Designing a Nanobody Against Streptococcus mutans FabZ

Let's begin with a phenylalanine. It sits on a strand of our target, a 3-hydroxyacyl-ACP dehydratase of the FabZ family from Streptococcus mutans, and shares its site with several isoleucines, charged side chains and polar loops. Every structure and binding effect we discuss is computed, and nothing has been measured.

Here is the target: MNDVRKKLKQRPPFLMVDRVIKADEDEVTCEKFVSENAAYLQGHFPEDPVFPGVLIIEFAAQSSMFLDFEKLGLEANNGYLANVEKFTFSELVRPGTILISRVHFKRVFGNFVITECEISDDQNNKVAKGILKFFIESKIN

And here is the starting nanobody: QVQLQESGGGLVQPGGSLRLSCAASGSVSSILHEGWYRQPPGKQREWVATISDDSRIYYADSVKGRFAISRDNAKNTVYLQMNDLKPEDTAVYYCNAFDLDETSWGQGTQVTVSS

Here is the predicted structure of the unmutated complex.
């Protein structure tokens, strides 16, 4: 379970990826279980818990960091989310849901990396999709 | 394909216990998560508990401390031990299995808690 923490700087409660299910050359698949007692659900909303859409974006962003940036000369754990584009949400996400992200490279331009993200749940519903843009620092040789 | 068969439901008095079983067959090695859900009379199906293939376990707050999910890999069977049952636990209980591509459901087993 600690493989996620070796690549990501985020820590609980802001660590949104529970595990990497698979990673190939240009796509990664990640998982997050939406726990009923997670801190971000206590206030959103106390009588009607719903996983916030902005945290679905964060799940997608953290998932993107497991793509193979080394072949591009970039250091994944040293980057910033620069833009969120065309994100749409089609399902509410409630406690007990397993979220699956599928993220792949869309375009690379210098230190800017663009990923295309699709998020589904464990009932095969489409939850969200969108485009993320990152600035990723070059690896130090 | 994964096929699931629930068993162990029945009629029980408040405070009693039941153990539900969910036997899996077919492509069981691909399963990432197995879970229990319930549908109370006249209500939507709600999540109860989940166990992952790497043994992470999650419970709904309404059952935490009273229910325990476990798995016997040799029998490809997931159990739900339900203790201190209350009338509000009355529902049809379903198990499911998720493997990234699809979710398989069992047929359901009735649990009735009645004084």
């Amino acid at each position: 379970m600690n493989d996620v923490r070796k690549k990501l700087k985020q820590r609980p409660p802001f660590l949104m990826v529970d595990r990497v299910i698979k990673a190939d050359e240009d796509e990664v698949t990640c998982e997050k279980f939406v726990s009923e007692n997670a801190a971000y659900l206590q206030g959103h909303f106390p009588e009607d818990p719903v996983f916030p859409g902005v945290l679905i974006i964060e799940f997608a962003a953290q998932s993107s960091m497991f793509l193979d940036f080394e072949k591009l000369g970039l250091e994944a754990n040293n980057g910033y989310l620069a833009n969120v584009e065309k994100f749409t949400f089609s399902e509410l996400v409630r406690p007990g849901t397993i979220l699956i992200s599928r993220v792949h490279f869309k375009r690379v331009f210098g230190n800017f990396v663009i990923t295309e993200c699709e998020i589904s749940d464990d009932q095969n519903n489409k939850v969200a999709k969108g485009i993320l843009k990152f600035f990723i620092e070059s690896k130090i040789n | 394909q994964v096929q699931l068969q629930e068993s162990g439901g029945g009629l029980v008095q408040p405070g009693g216990s039941l153990r539900l079983s969910c036997a899996a067959s077919g492509s069981v090695s691909s399963i990432l998560h197995e879970g229990w859900y319930r549908q109370p009379p006249g209500k939507q199906r709600e999540w109860v508990a989940t166990i992952s293939d790497d043994s992470r376990i999650y419970y709904a707050d309404s059952v935490k401390g009273r229910f325990a999910i476990s798995r016997d890999n040799a029998k490809n069977t997931v159990y739900l031990q339900m203790n201190d049952l209350k009338p509000e636990d009355t529902a049809v209980y379903y198990c499911n299995a998720f493997d990234l591509d699809e979710t398989s459901w069992g047929q359901g087993t009735q649990v009735t808690v009645s004084s």

Numbering runs sequentially along each chain, without an antibody scheme. Our phenylalanine is the target's Phe33, and the binder's Trp47 and Tyr58 rest against it. In CDR2, Asp53 and Asp54 form salt bridges with target Arg19. In CDR1, His33 hydrogen-bonds to target Glu31. The binder's Leu32, Phe98 and Leu100 together cover target Ile21 and Ile100, while the end of CDR3 follows the target loop from Asp122 to Asn124.

Each round applies edits to the best binder so far, which we'll call the template.

Round 1. We start with L32D in CDR1 and S52T in CDR2. Leu32 lies against target Ile21, and Ser52 grazes target Arg19. The pair is predicted to be severely damaging. No reliable pose emerges, so we can only infer a reason: a charged aspartate is probably a poor partner for isoleucine.

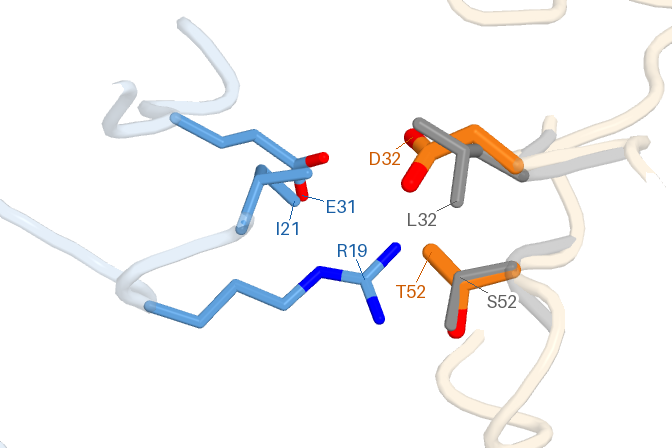
L32D and S52T are overlaid on the template's pose, with old side chains gray, new ones orange, and target Arg19, Ile21 and Glu31 blue. In every panel, a dashed line is a polar contact in that particular model; only those that persist from model to model count as bonds in the text.

Round 2. Next come R56Q and Y58I in CDR2. Arg56 pairs with target Glu31, close to the like charge of target Arg19, and Tyr58 leans on target Phe33. This variant ranks far lower and cannot be placed with confidence. Giving up a salt bridge and an aromatic contact may outweigh any relief from repulsion.

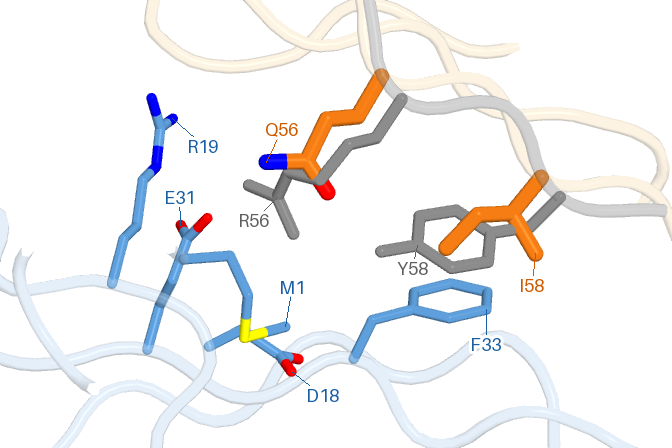
R56Q and Y58I appear with target Asp18, Arg19, Glu31 and Phe33.

Round 3. Now take L32D, Y58V, N96Y and L100Q. Both leucines touch target Ile21, and Leu100 also meets target Ile100 and makes a backbone hydrogen bond with target Arg102. Tyr58 contacts target Phe33, while Asn96 brushes target Gln123. The combination underperforms badly in silico. Its pose is uncertain, but losing so much hydrophobic surface is a plausible cause.

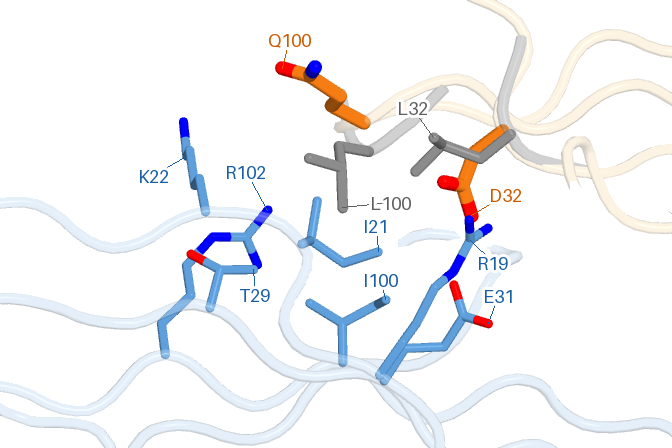
L100Q and L32D are superimposed on the template's pose beside target Ile21, Ile100 and Arg102.

Round 4. Consider T50R with L100D. Thr50, in CDR2, hardly reaches target Phe33, whereas Leu100, in CDR3, covers target Ile21 and Ile100. The variant comes out behind in the prediction. Yet Arg50 now contacts target Phe33 and Ile98 and pairs with target Asp122, while Asp100 pairs with target Lys22 and Arg102. These salt bridges may not repay the cost of stripping water from charges and uncovering the isoleucines.

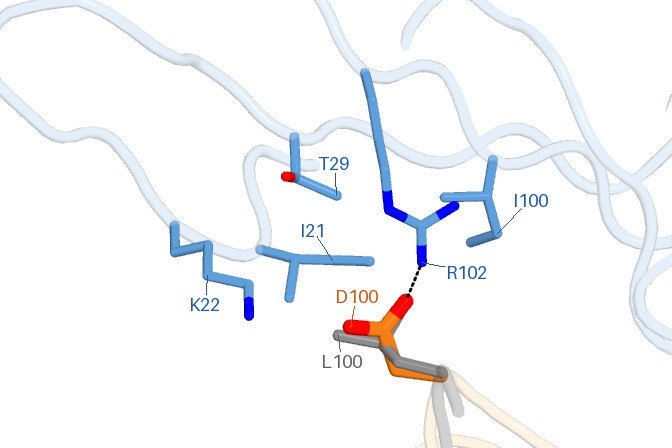
L100D is shown among target Ile21, Lys22, Ile100 and Arg102.

Round 5. Still working from the starting design, we have E34T and E102S. Glu34, in CDR1, has no persistent target contact, and Glu102, in CDR3, skims target Asn124. These edits are expected to enhance affinity, and both enter the template. Their own contacts hardly change, though binder Thr103 gains a hydrogen bond to target Asn124 and binder Tyr37 loses one to target Asp122. That exchange doesn't clearly explain the gain.

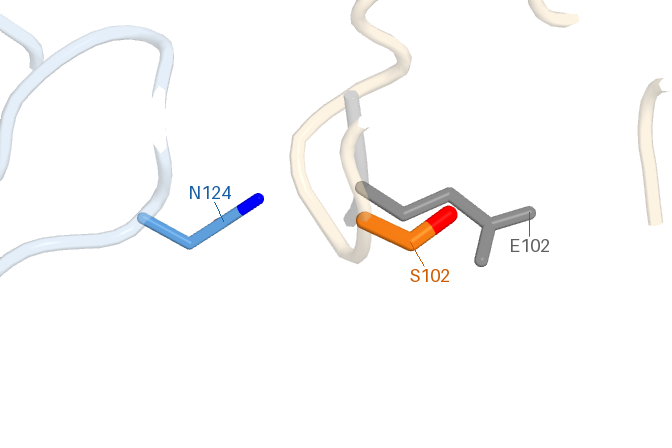
E102S is drawn beside target Asn124.

Round 6. What about D54Q and S102Y? Asp54 makes a salt bridge with target Arg19, and Ser102 lightly touches target Asn124. The result ranks lower. Gln54 still lies against that arginine, and Tyr102 adds little contact. Among other shifts, binder Arg56 gains a salt bridge to target Asp18, but the charge pair lost at position 54 may matter more.

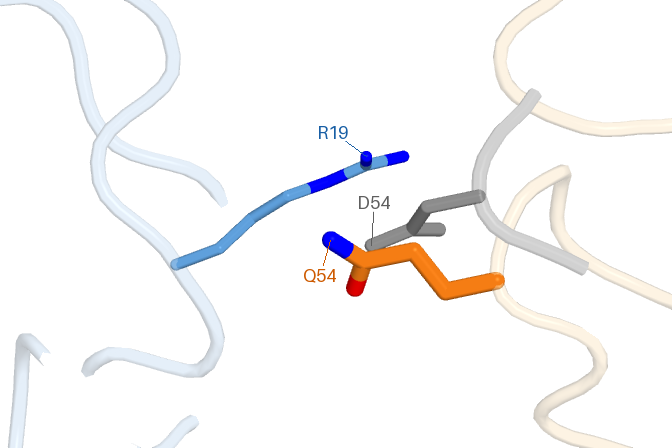
D54Q is seen with target Arg19.

Round 7. We turn to N96D and D101A in CDR3, where the old residues make only glancing contact with target Gln123 and Asn124, respectively. The edits are expected to reduce affinity sharply, and no dependable pose results. Such faint contacts don't explain it, although a new acid near target Asp122 might be repelled.

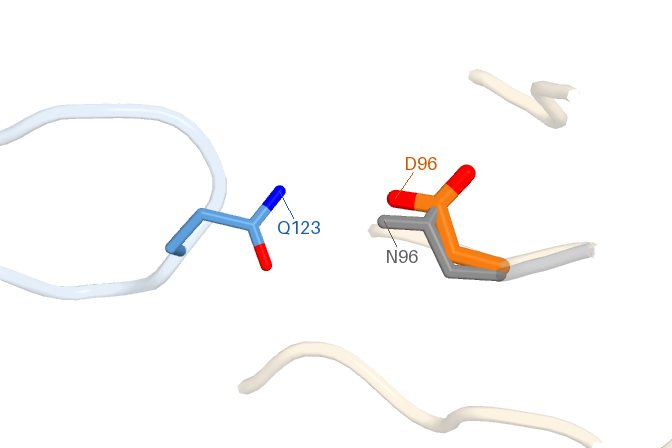
N96D is laid onto the template's pose next to target Gln123.

Round 8. Here the edits are Y58R and D99T. Tyr58 sits against target Phe33, while Asp99, in CDR3, has no lasting partner on the target. The pair is predicted to be advantageous, and we carry both forward. Arg58 keeps the phenylalanine contact and adds a salt bridge to target Asp18. Thr99 just reaches target Asn124, and binder Leu100 loses touch with target Ile100. Arginine's combination of flat surface and charge may help, but either edit could be responsible.

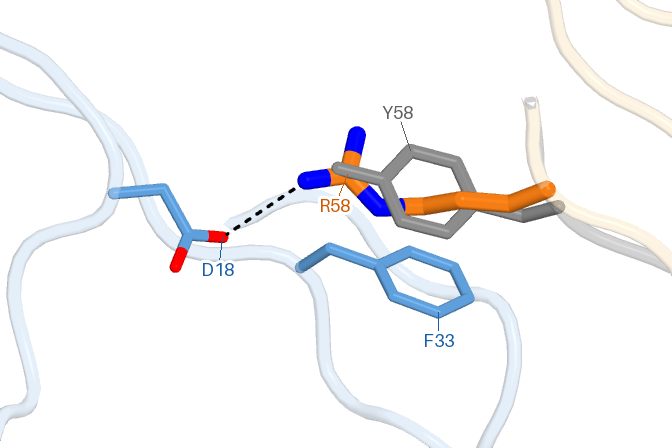
Y58R appears alongside target Asp18 and Phe33.

Round 9. This round combines S52G, D53I, R56D and T103L. Ser52 grazes target Arg19, Asp53 pairs with it, and Arg56 lies against it while bonding to the backbone of target Asp18. Thr103 touches target Gln123 and hydrogen-bonds to target Asp122 and Asn124. The variant falls far behind in the prediction, with no trustworthy placement. Perhaps it removes polar anchors from two parts of the interface at once.

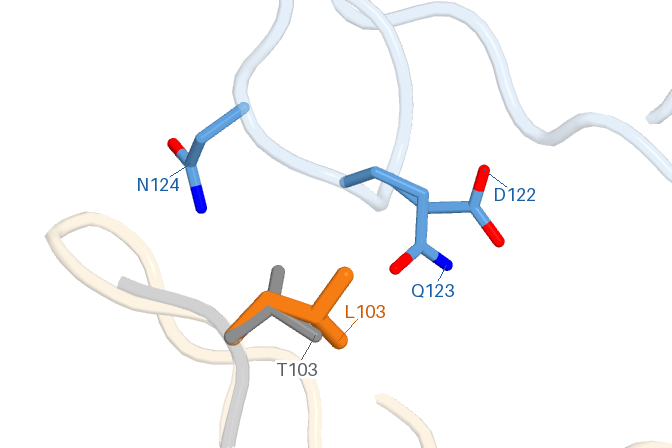
T103L is overlaid on the template's pose with target Asp122, Gln123 and Asn124.

Round 10. Now look at F98K and L100V in CDR3. Phe98 rests on target Ile100 and Asp122, and Leu100 on target Ile21. In silico, this design underperforms by a wide margin. Its pose is unresolved, but lysine presumably replaces the ring's broad surface poorly, and valine may be too short.

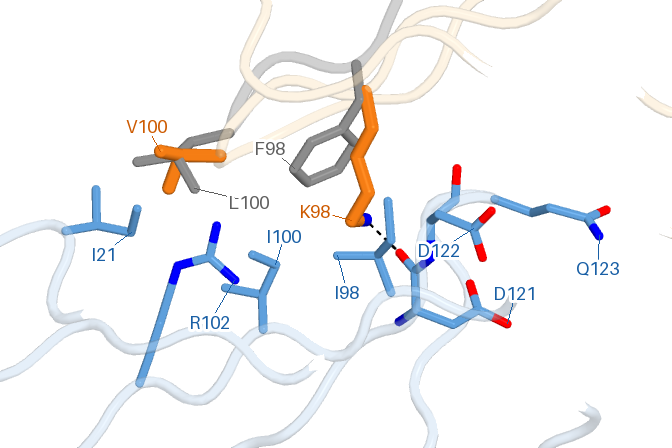
F98K and L100V are shown with target Ile21, Ile100, Arg102 and Asp122.

Round 11. Further along CDR3 come S102N and T103A. Ser102 makes a backbone hydrogen bond with target Asn124, and Thr103 bonds to that residue and to the backbone of target Asp122. The prediction is that these edits are damaging. All those bonds disappear, though Ala103 still touches target Gln123 and binder Asn96 gains a bond to it. Alanine lacks threonine's hydroxyl, which probably contributes.

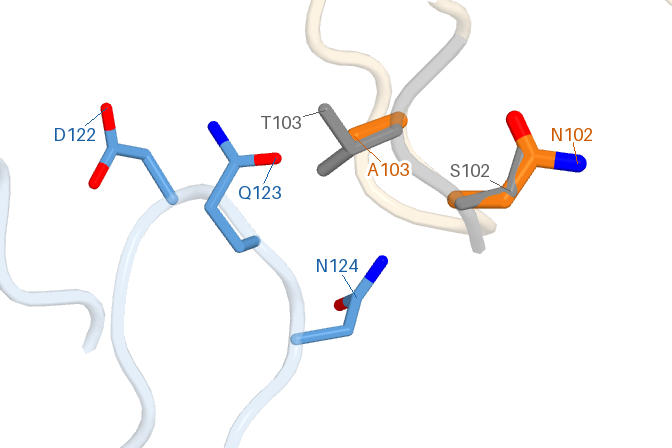
T103A and S102N are drawn with target Asp122, Gln123 and Asn124.

Round 12. Back in CDR2, we have R56Y and R58M. Arg56 bonds to the backbone of target Asp18 and touches target Arg19; Arg58 pairs with that same aspartate and contacts target Phe33. The variant ranks much lower. Both new side chains settle on the phenylalanine, Met58 also reaching target Ser35 and Gly96, while binder Trp47 loses contact with the ring. Abandoning the aspartate and displacing the tryptophan are the likely costs.

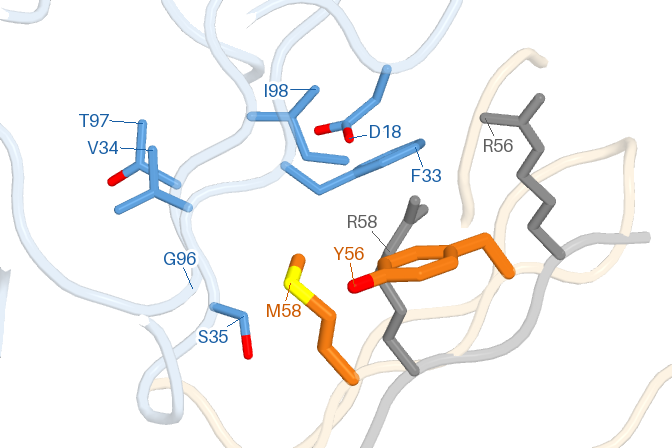
R58M and R56Y appear among target Asp18, Phe33, Ser35 and Gly96.

Round 13. Take L32R, D53W, T99I and D101T together. Leu32 contacts target Ile21, Asp53 pairs with target Arg19, and Thr99 and Asp101 brush target Asn124. Affinity is expected to drop steeply. Without a credible pose, we can only suspect the lost hydrophobic contact and salt bridge.

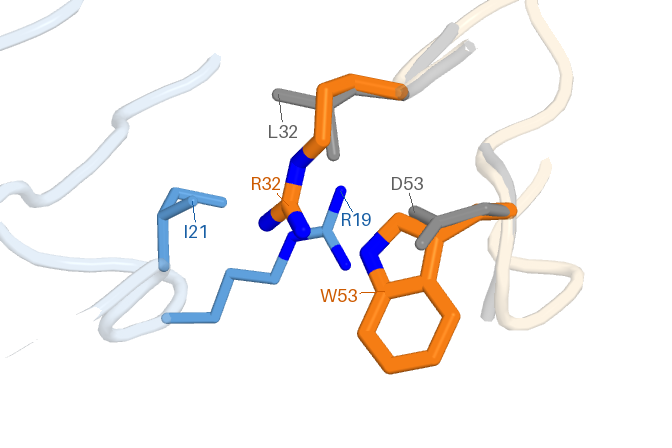
L32R and D53W are superimposed on the template's pose near target Arg19 and Ile21.

Round 14. Next are D53E and F98S. Asp53 forms its salt bridge with target Arg19, and Phe98 covers target Ile100 and Asp122. This pair underperforms in silico. Glu53 preserves the bridge, but Ser98 keeps only the aspartate contact, and CDR3's hydrogen bonds to the target loop rearrange. The missing ring seems the likelier cause.

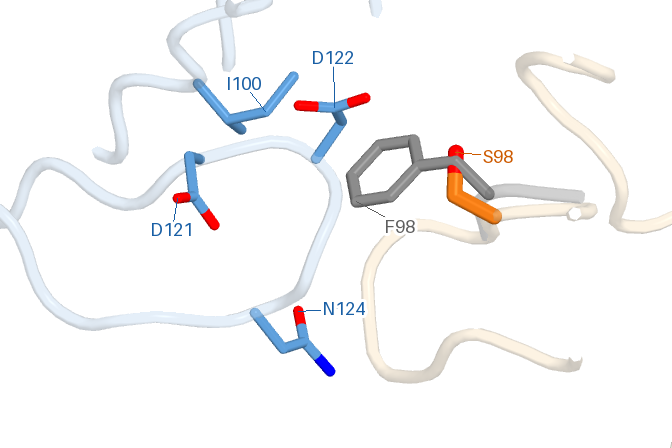
F98S is seen beside target Ile100, Asp121, Asp122 and Asn124.

Round 15. Here we have S30G, R58Y, Y59F and D101K. Ser30 in CDR1 and Tyr59 in CDR2 lack stable target contacts, Arg58 engages target Asp18 and Phe33, and Asp101 skims target Asn124. The variant comes out ahead in the prediction and becomes the template. The restored Tyr58 keeps the phenylalanine contact without the salt bridge, and the other new residues add no contacts, so the interface leaves this gain unexplained.

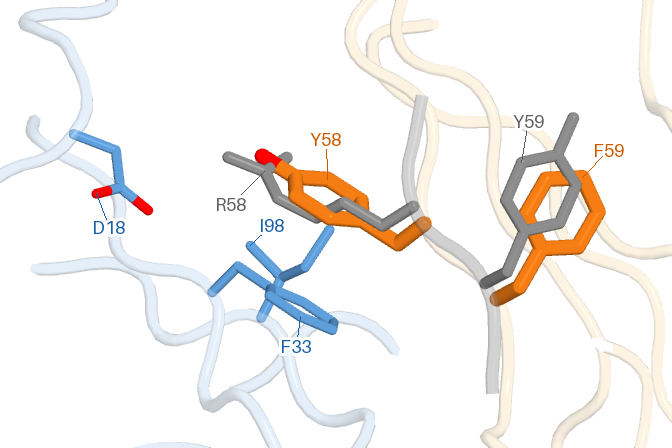
R58Y and Y59F are shown with target Asp18, Phe33 and Ile98.

That template is our best design overall, ranking far higher than the start in the prediction. It carries S30G, E34T, Y59F, D99T, D101K and E102S.

Its sequence is: QVQLQESGGGLVQPGGSLRLSCAASGSVSGILHTGWYRQPPGKQREWVATISDDSRIYFADSVKGRFAISRDNAKNTVYLQMNDLKPEDTAVYYCNAFTLKSTSWGQGTQVTVSS

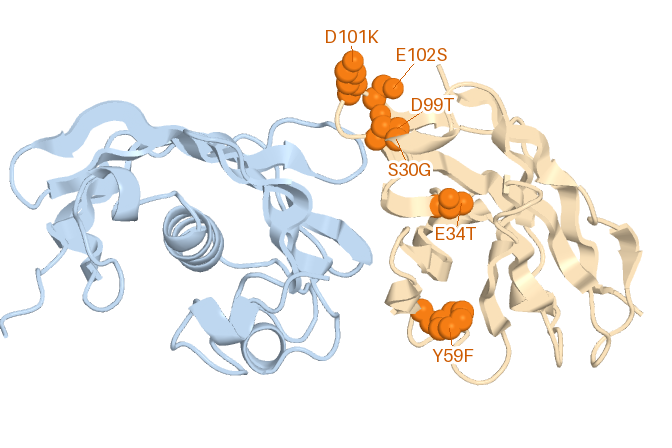
The final complex shows the target in pale blue and the binder in pale orange, with side chains that differ from the start as orange spheres.

So what does this target want? Edits always came in groups, so lessons about single positions are inferences. The predictions favor hydrophobic cover for the strands: binder Leu32 and Leu100 on target Ile21, and binder Phe98 on target Ile100. Against target Phe33, they favor binder Trp47 together with tyrosine or arginine at position 58.

Around that core, they favor acids at binder positions 53 and 54 facing target Arg19, binder Arg56 reaching target Asp18, and the hydroxyl of binder Thr103 at the target's Asp122 to Asn124 loop. Binder His33 and Asp61 also hold target Glu31 and Glu36, respectively, though like Trp47 they were never edited.

Every predicted gain includes removing an acid that makes little or no contact, which may suit a site with several acids of its own. The predictions argue against trading hydrophobic contacts for charges, even when salt bridges form, against crowding the binder's tryptophan, and against stripping away the polar anchors of CDR2 and CDR3.